The target is a bacterial sterol carrier family protein: MNEVIKTAIHALEEKLPNGFDGSVKFEIENEGSVIVNETGCSESSDEADCTLTADKETFQDIMSGDLNSTAAFMQGKLKVDGDMGMAMRLASILA

The starting antibody Fv, with each chain numbered sequentially: VH: QVQLQESGPGLVKPSETLSLTCAVSGYSISSGIIGGWIRQPPGKGLEWIGSILFSGNTNYNPSLKSRVTISVDTSKNQFSLKLSSVTAADTAVYYCAGHFLESGGKTNWGQGTLVTVSS VL: QSVLTQPPSVSAAPGQKVTISCSGSSSNIGAGLVSWYQQLPGTAPKLLIYDDSNRPSGIPDRFSGSKSGTSATLGITGLQTGDEADYYCGTLLLPFILVFGGGTKLEIK

The predicted pose of the binder on its target:
């Protein structure tokens, strides 16, 4: 498990200590994938109901609060596939 | 640069369907546009009707959802609004709006078109 | 009633400054991007502020926007009689949902 994935899991566990009602995959370009669901957060390439795709800098900026996730989407830095309602709920939690 | 222009009938009879088209110039819809419709009844505030992503996914205002269809035609570089079963309460200025990835995060609005629902 | 709350009216004299508030929640102002629009009588809304605080080209710097938590503020300094208009806040939410305030009428004197 590379250091970027480890950091992503830690950050997501802090924001979502009780997991997430749904399944969201974070595809971090050139690094790997992380899934968040009701059981928590883990490195996984499995299918999820919603997939968020961005480079590591974009995800780091979103998680630190330096970049609003809606802004990232509108700028084309964050791609959203699948259940858009899950993306909206996650954006509200990470705000 | 990028311009949006509403078109459609200005007068619609009660119980019929209001149908508007937004023509986009200066930008290809297939290049990643998010389009939407907003209305303003006379003397009242702005109301978001719904939006469509270039992928075809739609989001509608829950108060209008049962009567609204928004669609996109990439070959004509247009998106459209259909609002069914109209009443006098649907009389408003209708605006189309677009969010283009190269616009730096801002939303572009059309000039608006008045639609009157009257017998 | 609007999801975003704005005062129905504010007033000030020419040359003064005014602020217009927009109150919401973590699920709209907190999660989204705030915009402000000026609507002069009989005209379409004009974008003043987008992405919380950015001015489009052609908007003078006497118009400013800010956001704190679940609230947003439009500031206008050096008020002119031509600033008499309705002002709307709006919030853009992922994936492309717009939420508007009820509008604030700015009266000069």
């Amino acid at each position: 498990m590379n250091e970027v994935i480890k950091t992503a899991i830690h950050a997501l566990e802090e924001k979502l200590p009780n997991g997430f009602d749904g399944s969201v995959k974070f595809e971090i370009e050139n690094e790997g994938s992380v899934i968040v669901n009701e059981t928590g957060c883990s490195e996984s390439s499995d299918e999820a109901d919603c997939t968020l795709t961005a480079d590591k800098e974009t995800f780091q900026d979103i998680m630190s609060g330096d970049l609003n996730s809606t802004a990232a989407f509108m700028q084309g830095k964050l791609k959203v596939d699948g259940d858009m309602g899950m993306a909206m709920r996650l954006a509200s939690i990470l705000a | 640069q990028v311009q949006l222009q509403e078109s459609g009938p200005g007068l619609v009879k009660p119980s019929e369907t209001l149908s508007l088209t937004c023509a986009v110039s200066g930008y290809s819809i297939s290049s990643g546009i998010i389009g939407g419709w907003i209305r303003q009844p006379p003397g009242k505030g702005l109301e978001w009707i719904g939006s469509i992503l270039f992928s075809g996914n739609t989001n509608y205002n829950p108060s209008l959802k049962s009567r609204v269809t928004i669609s996109v035609d990439t070959s004509k570089n247009q998106f459209s609004l259909k609002l069914s079963s109209v009443t006098a309460a649907d009389t408003a200025v209708y605006y189309c709006a677009g969010h283009f990835l190269e616009s730096g995060g801002k939303t572009n609005w059309g000039q608006g078109t008045l639609v009157t629902v009257s017998s | 009633q609007s999801v975003l709350t704005q005062p129905p009216s504010v007033s000030a004299a020419p040359g003064q400054k005014v602020t217009i508030s927009c109150s919401g929640s973590s699920s709209n102002i907190g999660a989204g991007l705030v915009s402000w629009y000026q609507q002069l009588p009989g005209t379409a809304p004009k974008l003043l502020i987008y992405d919380d605080s950015n001015r489009p080209s052609g908007i003078p710097d006497r118009f400013s926007g800010s956001k704190s938590g679940t609230s947003a503020t439009l500031g206008i300094t050096g008020l002119q009689t031509g600033d008499e208009a309705d002002y709307y806040c709006g919030t853009l939410l992922l994936p492309f949902i717009l939420v508007f305030g009820g509008g604030t009428k700015l009266e000069i004197k």

All structures and outcomes here are computed predictions, and none has been checked by experiment.

Does binding go up, go down or stay flat after light L94V and P95R?

Down, and predicted to fall sharply. In the starting design, light Leu94 lies against target Phe73 and Ala87 and hydrogen-bonds through its backbone to target Thr70, while light Pro95 meets target Met84. The variant cannot be placed reliably, so its contacts are unknown. A shorter side chain and a new charge in CDR-L3 may suit this greasy patch poorly. The start remains the running best.

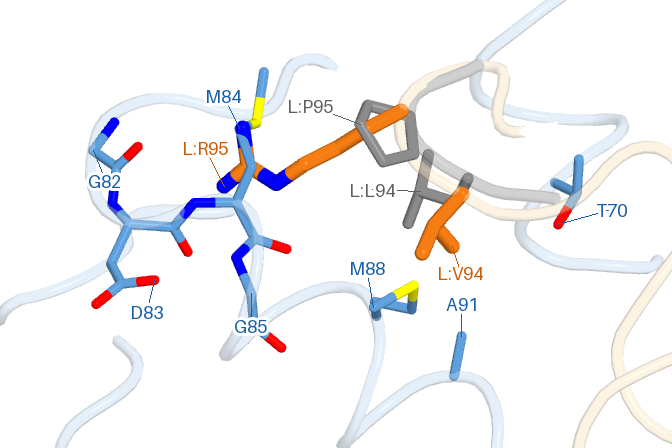
Light L94V and P95R laid onto the earlier pose, with old side chains gray, new ones orange and target residues, including Thr70, Met84 and Met88, blue. Dashes in these pictures mark polar contacts in a single prediction; the text follows the consensus of the predictions, so the two can differ.

Does the antibody bind the target better with light S27Y and I97V?

No, predicted binding is about the same. Light Tyr27 rests on target Ser92, which serine only grazed, and light Val97 keeps isoleucine's hydrophobic contact with target Met88. Neither edit is kept.

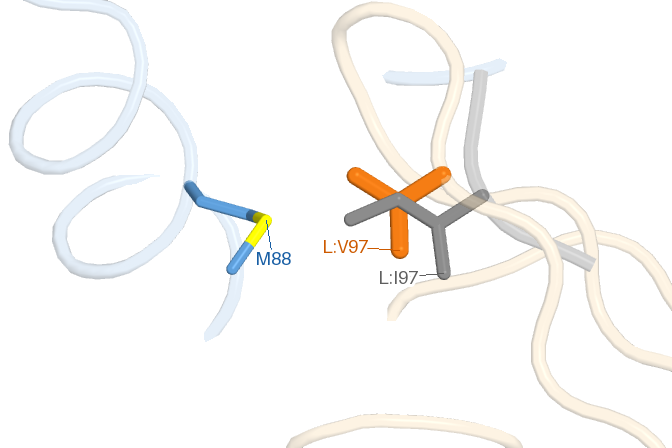
Light I97V beside target Met88.

Should I worry that heavy L53Y and H99D with light L93I and L94F might wreck binding?

No, they seem to leave predicted binding alone. Heavy Tyr53 presses more fully on target Phe73 and Met84, heavy Asp99 still meets target Met74, and light residue 93 still only skims target Thr70. Light Phe94 extends its packing to target Thr70, Leu78, Val80 and Ala91. The extra aromatic contact comes with no net gain, and the edits are dropped.

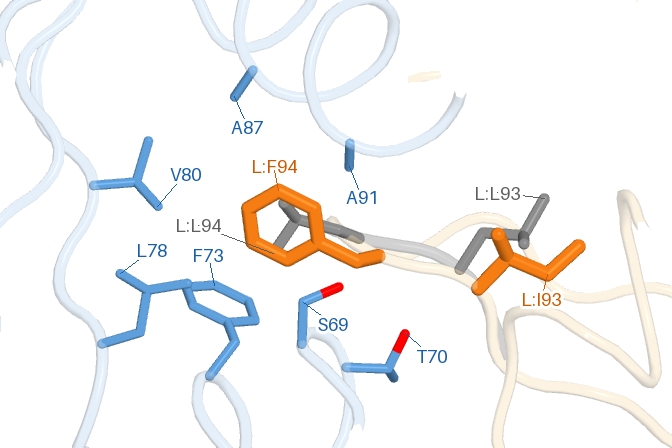
Light L94F and L93I with target Thr70, Phe73, Leu78 and Val80.

Do light A31V and F96L make this binder stickier?

No, it is modelled as about equally sticky. Light Val31 keeps the backbone hydrogen bonds to target Asn68 and Thr70 and adds contact with target Ser92, but light Gly32 loses its bond to target Asn68, perhaps an even trade. Light residue 96 has no lasting contact in either form. The running best stands.

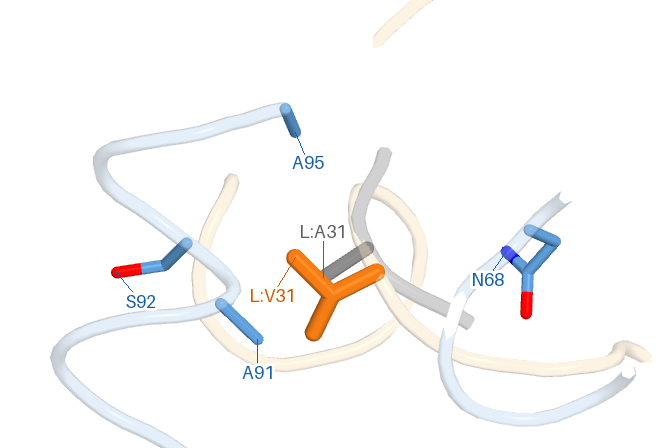
Light A31V near target Asn68 and Ser92.

Up, down or flat: where does binding go after heavy L101R with light S27T, G32H and F96M?

Down, by the prediction, so these are discarded. Beforehand, heavy Leu101 brushes target Phe73 through Gly76, light Ser27 grazes target Ser92, and the backbone of light Gly32 bonds to target Asn68. Added charge, or bulk in place of glycine, could disturb the fit, but no dependable pose emerges to show the cause.

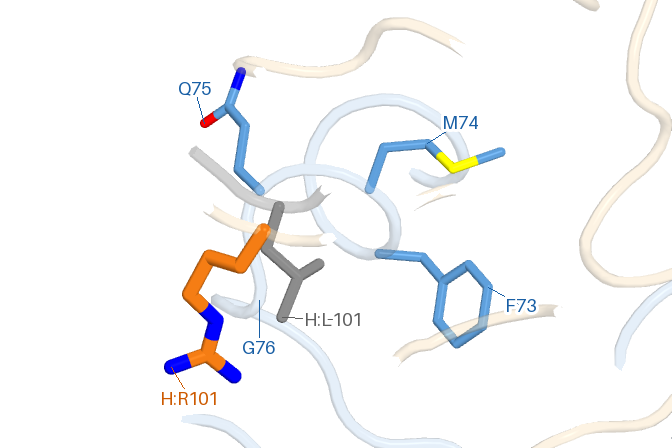
Heavy L101R with target Phe73, Met74, Gln75 and Gly76.

Is the target bound better with heavy N57Y and light P95Y?

Yes, binding is predicted to improve, and this becomes the running best. Light Tyr95 keeps proline's contact with target Met84 and also reaches target Val80, while heavy residue 57 only skims target Met84 either way. Heavy Asn59 gains contact with that methionine and light Ser26 bonds to target Ser92, though light Leu94 loses its bond to target Thr70. Fuller cover of the hydrophobic patch may help, but neither edit is isolated.

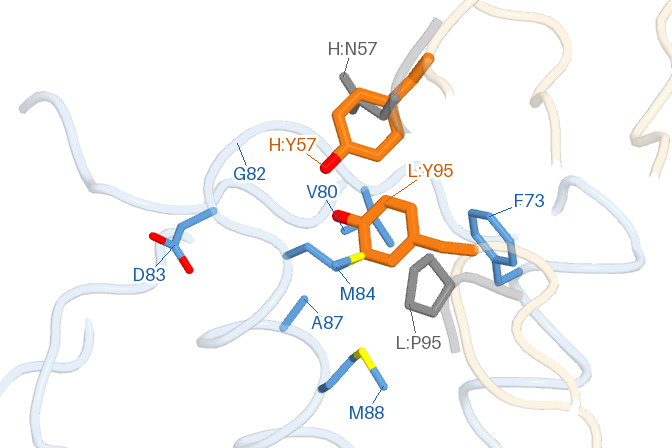
Light P95Y and heavy N57Y around target Val80 and Met84.

I'm worried about heavy S55N and S103T with light Y95P. Should I be?

Yes, binding is predicted to worsen. Light Pro95 touches target Met84 and Met88 but not Val80, and light Ser26 loses its hydrogen bonds to target Ser92. Neither heavy position contacts the target steadily, which suggests that the tyrosine matters in this setting. The running best keeps it.

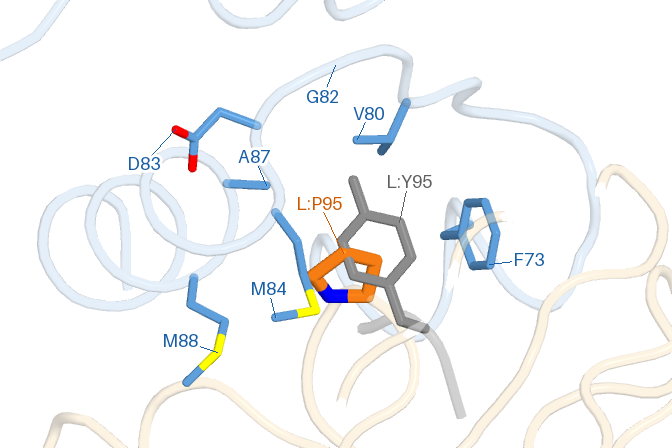
Light Y95P with target Val80, Met84 and Met88.

Is the binder stickier with heavy H99L and L101F plus light Y95L?

No, it is predicted to be far less sticky. Heavy Leu99 still lies against target Met74, but its side chain cannot make histidine's hydrogen bond to that residue's backbone. Heavy residue 101 stays marginal, and light Leu95 trades target Val80 for Phe73 and Met88. Light Ser26 also releases target Ser92, so lost hydrogen bonds may contribute. Nothing carries forward.

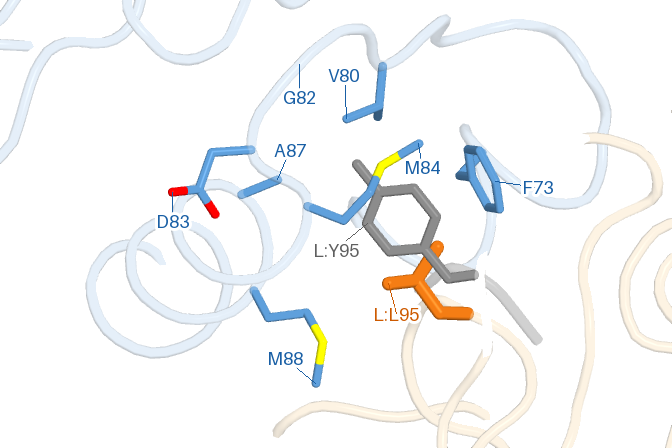
Light Y95L among target Phe73, Val80, Met84 and Met88.

Does binding rise, fall or hold level after heavy S55N?

It holds level in the model. Neither small polar side chain at this CDR-H2 position engages the target consistently, and the edit is set aside.

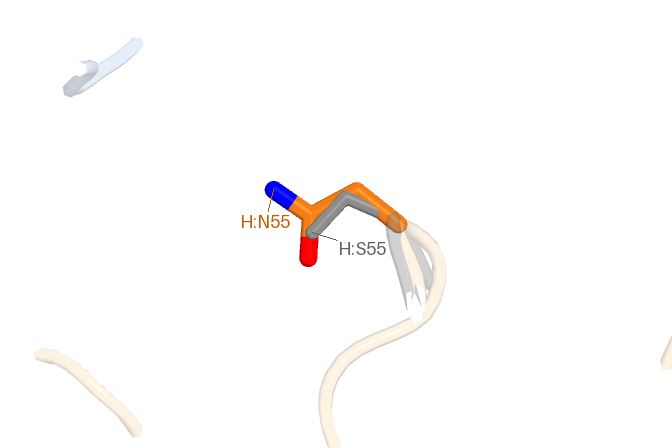
Heavy S55N, with no target residue near enough to draw.

Does the antibody bind better with heavy L101V and light Y95L and L98Q?

No, predicted binding is far worse, and the running best is unchanged. Light Leu95 exchanges target Val80 for Met88, heavy Asn59 leaves target Met84, and light Ser26 loses its bonds to target Ser92. Heavy Val101 remains at the fringe. Light residue 98 has no steady contact, so any harm from the polar glutamine is probably indirect.

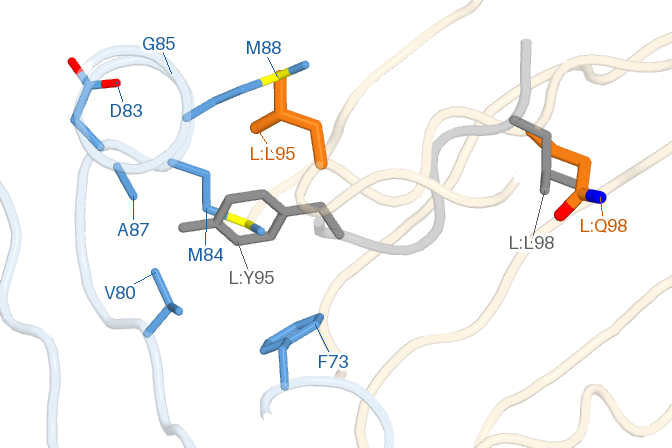
Light Y95L and L98Q with target Val80, Met84 and Met88.

Is there reason to fear for binding with heavy I34A, S55N and S103T?

No, they are expected to enhance it, and all three join the running best. Shrinking heavy Ile34 in CDR-H1 removes its contact with target Met74, while heavy Ile33 now meets target Phe73 and light Ile97 meets target Met84. Heavy Asn55 and Thr103 make no lasting contact. Alanine may give its neighbours room to settle, though the gain belongs to the set.

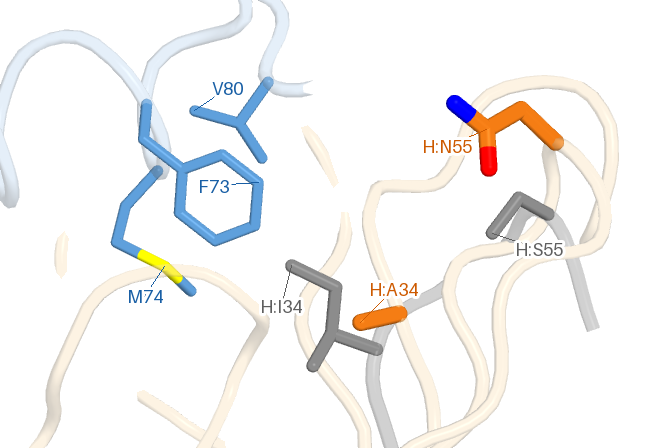
Heavy I34A and S55N with target Phe73, Met74 and Val80.

Do light Y95P and L98Q make the antibody stickier?

No, it is computed to be much less sticky, and both are dropped. In the running best, light Tyr95 covers target Val80, Met84 and Ala87 and hydrogen-bonds to the backbone of target Gly82. Proline lacks the hydroxyl and meets only target Met84 and Met88. The bonds from heavy His99 to target Met74 and light Ala31 to target Thr70 also vanish, suggesting a wider disturbance.

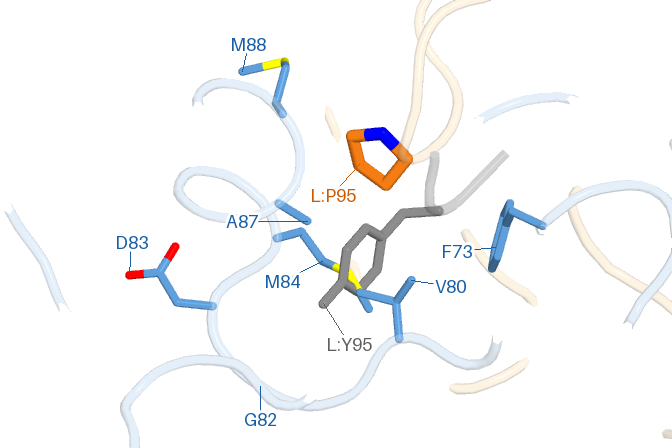
Light Y95P beside target Val80, Gly82, Met84 and Ala87.

Is binding up, down or flat after heavy T107I and light L98Q?

Predicted binding is down, so neither is kept. Neither position holds the target before or after, and the contacts do not explain the loss.

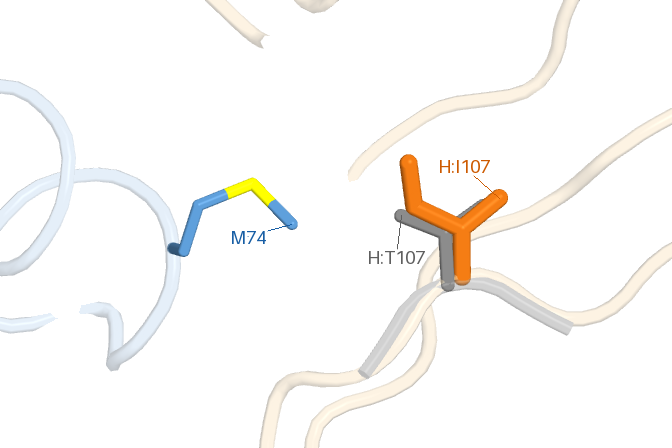
Heavy T107I with target Met74.

Does light Y95L alone give better binding?

No, the prediction is about the same, and tyrosine stays. Leucine gives up target Val80, Ala87 and the Gly82 bond, but keeps target Met84 and adds Phe73 and Met88. Light Leu94 also regains its bond to target Thr70. Another hydrophobic side chain evidently serves here, so the earlier losses involving light Y95L may reflect its companion edits or the different background.

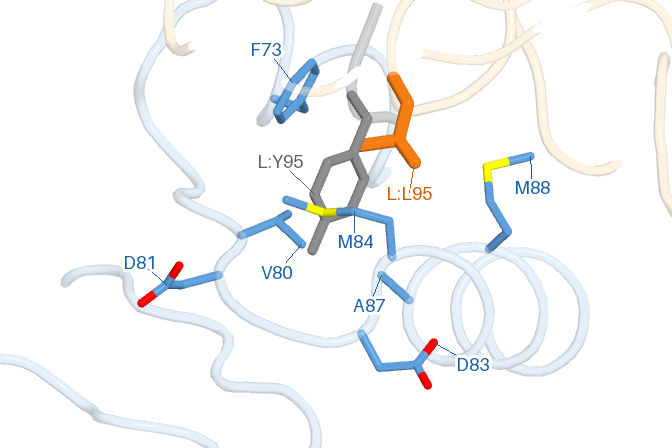
Light Y95L against target Phe73, Val80, Met84 and Met88.

Should I worry that heavy L101V, K106P and T107I with light Y95P might spoil binding?

No, they are predicted to strengthen it, giving a new running best. Light Pro95 loses tyrosine's bond to target Gly82, but this time sits against target Phe73, Val80 and Met84. Heavy Val101 gives up leucine's contact with target Gln75 and, like heavy Ile107, just grazes target Met74, while heavy Pro106 makes no steady contact. Heavy Leu53 now packs against target Val80 and Met84, and heavy Glu102 against target Gly76. A reshaped CDR-H3 may seat the antibody differently, which could explain why proline now suits light position 95.

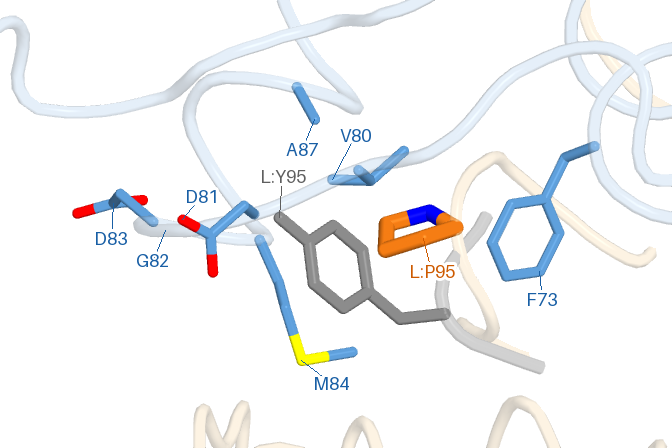
Light Y95P with target Phe73, Val80 and Met84.

Does the binder get stickier with heavy N59S and light S26A and P95G?

No, it is expected to be far less sticky, and the edits are rejected. Heavy Asn59 and light Pro95 both rest on target Met84 in the running best, while light Ser26 only brushes target Ser92. The variant has no trustworthy pose, but trimming the side chains around that methionine and loosening CDR-L3 with glycine plausibly undermines the fit.

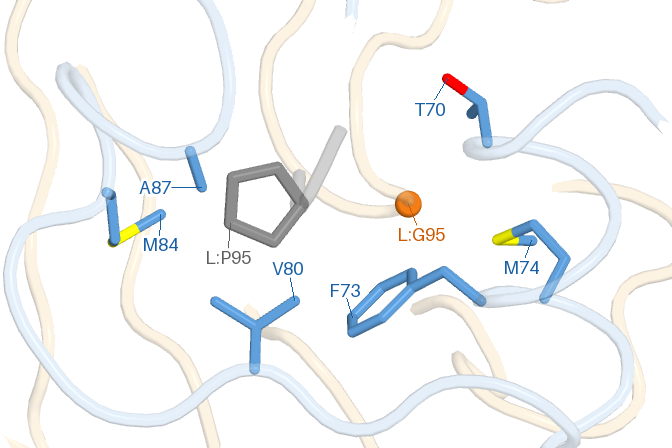
Light P95G laid onto the earlier pose, near target Phe73, Val80 and Met84.

Up, down or flat: what does heavy T58Y do to binding?

Up, according to the prediction, and the edit is kept. Tyrosine, like threonine, hardly reaches target Met84. Elsewhere, light Phe96 gains contact with target Met74 and light Gly32 loses its bond to target Asn68. The gain belongs to this CDR-H2 edit, although its own contacts do not explain it.

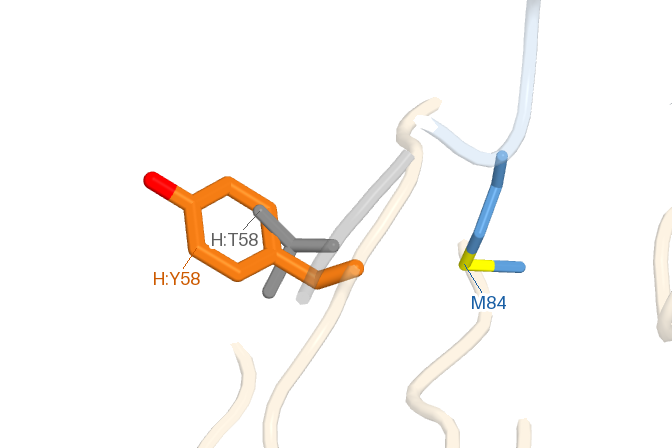
Heavy T58Y near target Met84.

This design is the overall best, with predicted binding far better than the start. It carries heavy I34A, S55N, N57Y, T58Y, L101V, S103T, K106P and T107I with the original light chain: VH: QVQLQESGPGLVKPSETLSLTCAVSGYSISSGIAGGWIRQPPGKGLEWIGSILFNGYYNYNPSLKSRVTISVDTSKNQFSLKLSSVTAADTAVYYCAGHFVETGGPINWGQGTLVTVSS VL: QSVLTQPPSVSAAPGQKVTISCSGSSSNIGAGLVSWYQQLPGTAPKLLIYDDSNRPSGIPDRFSGSKSGTSATLGITGLQTGDEADYYCGTLLLPFILVFGGGTKLEIK

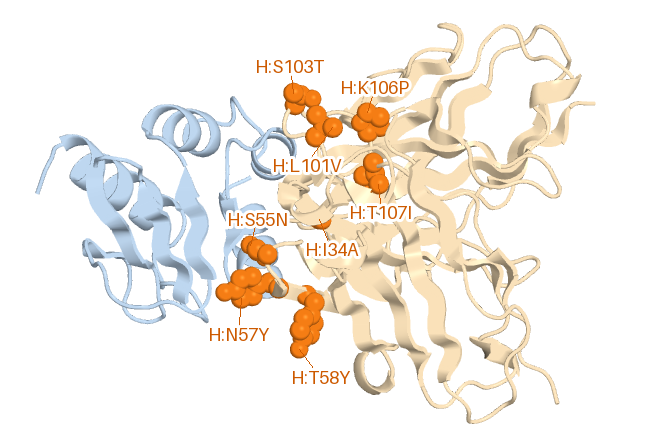
The final complex, with the target pale blue, the binder pale orange and side chains that differ from the start as orange spheres.

The predictions favor hydrophobic cover over target Phe73, Met74, Val80, Met84 and Met88. Light Leu92 through Ile97 supply much of it, with light Leu94 reaching most widely, helped by heavy Ile33, Leu53, Tyr57 and Asn59. Light position 95 appears to need a side chain that packs against target Met84, with proline, tyrosine or leucine serving according to the surrounding loops. Tyrosine is also favored at heavy position 58.

Hydrogen bonds border this modelled patch. Heavy His99 and the backbone of heavy Gly104 hold the backbone of target Met74, heavy Asn55 ends up bonding to target Val80 and Asp81, and the backbones of light Ala31 and Leu94 hold target Asn68 and Thr70.

The predictions caution against arginine or glycine at light position 95 and glutamine at light position 98, though each appears only alongside other edits. They also give no assurance that more bulk or contact helps, so each side chain is best judged together with its neighbouring loops.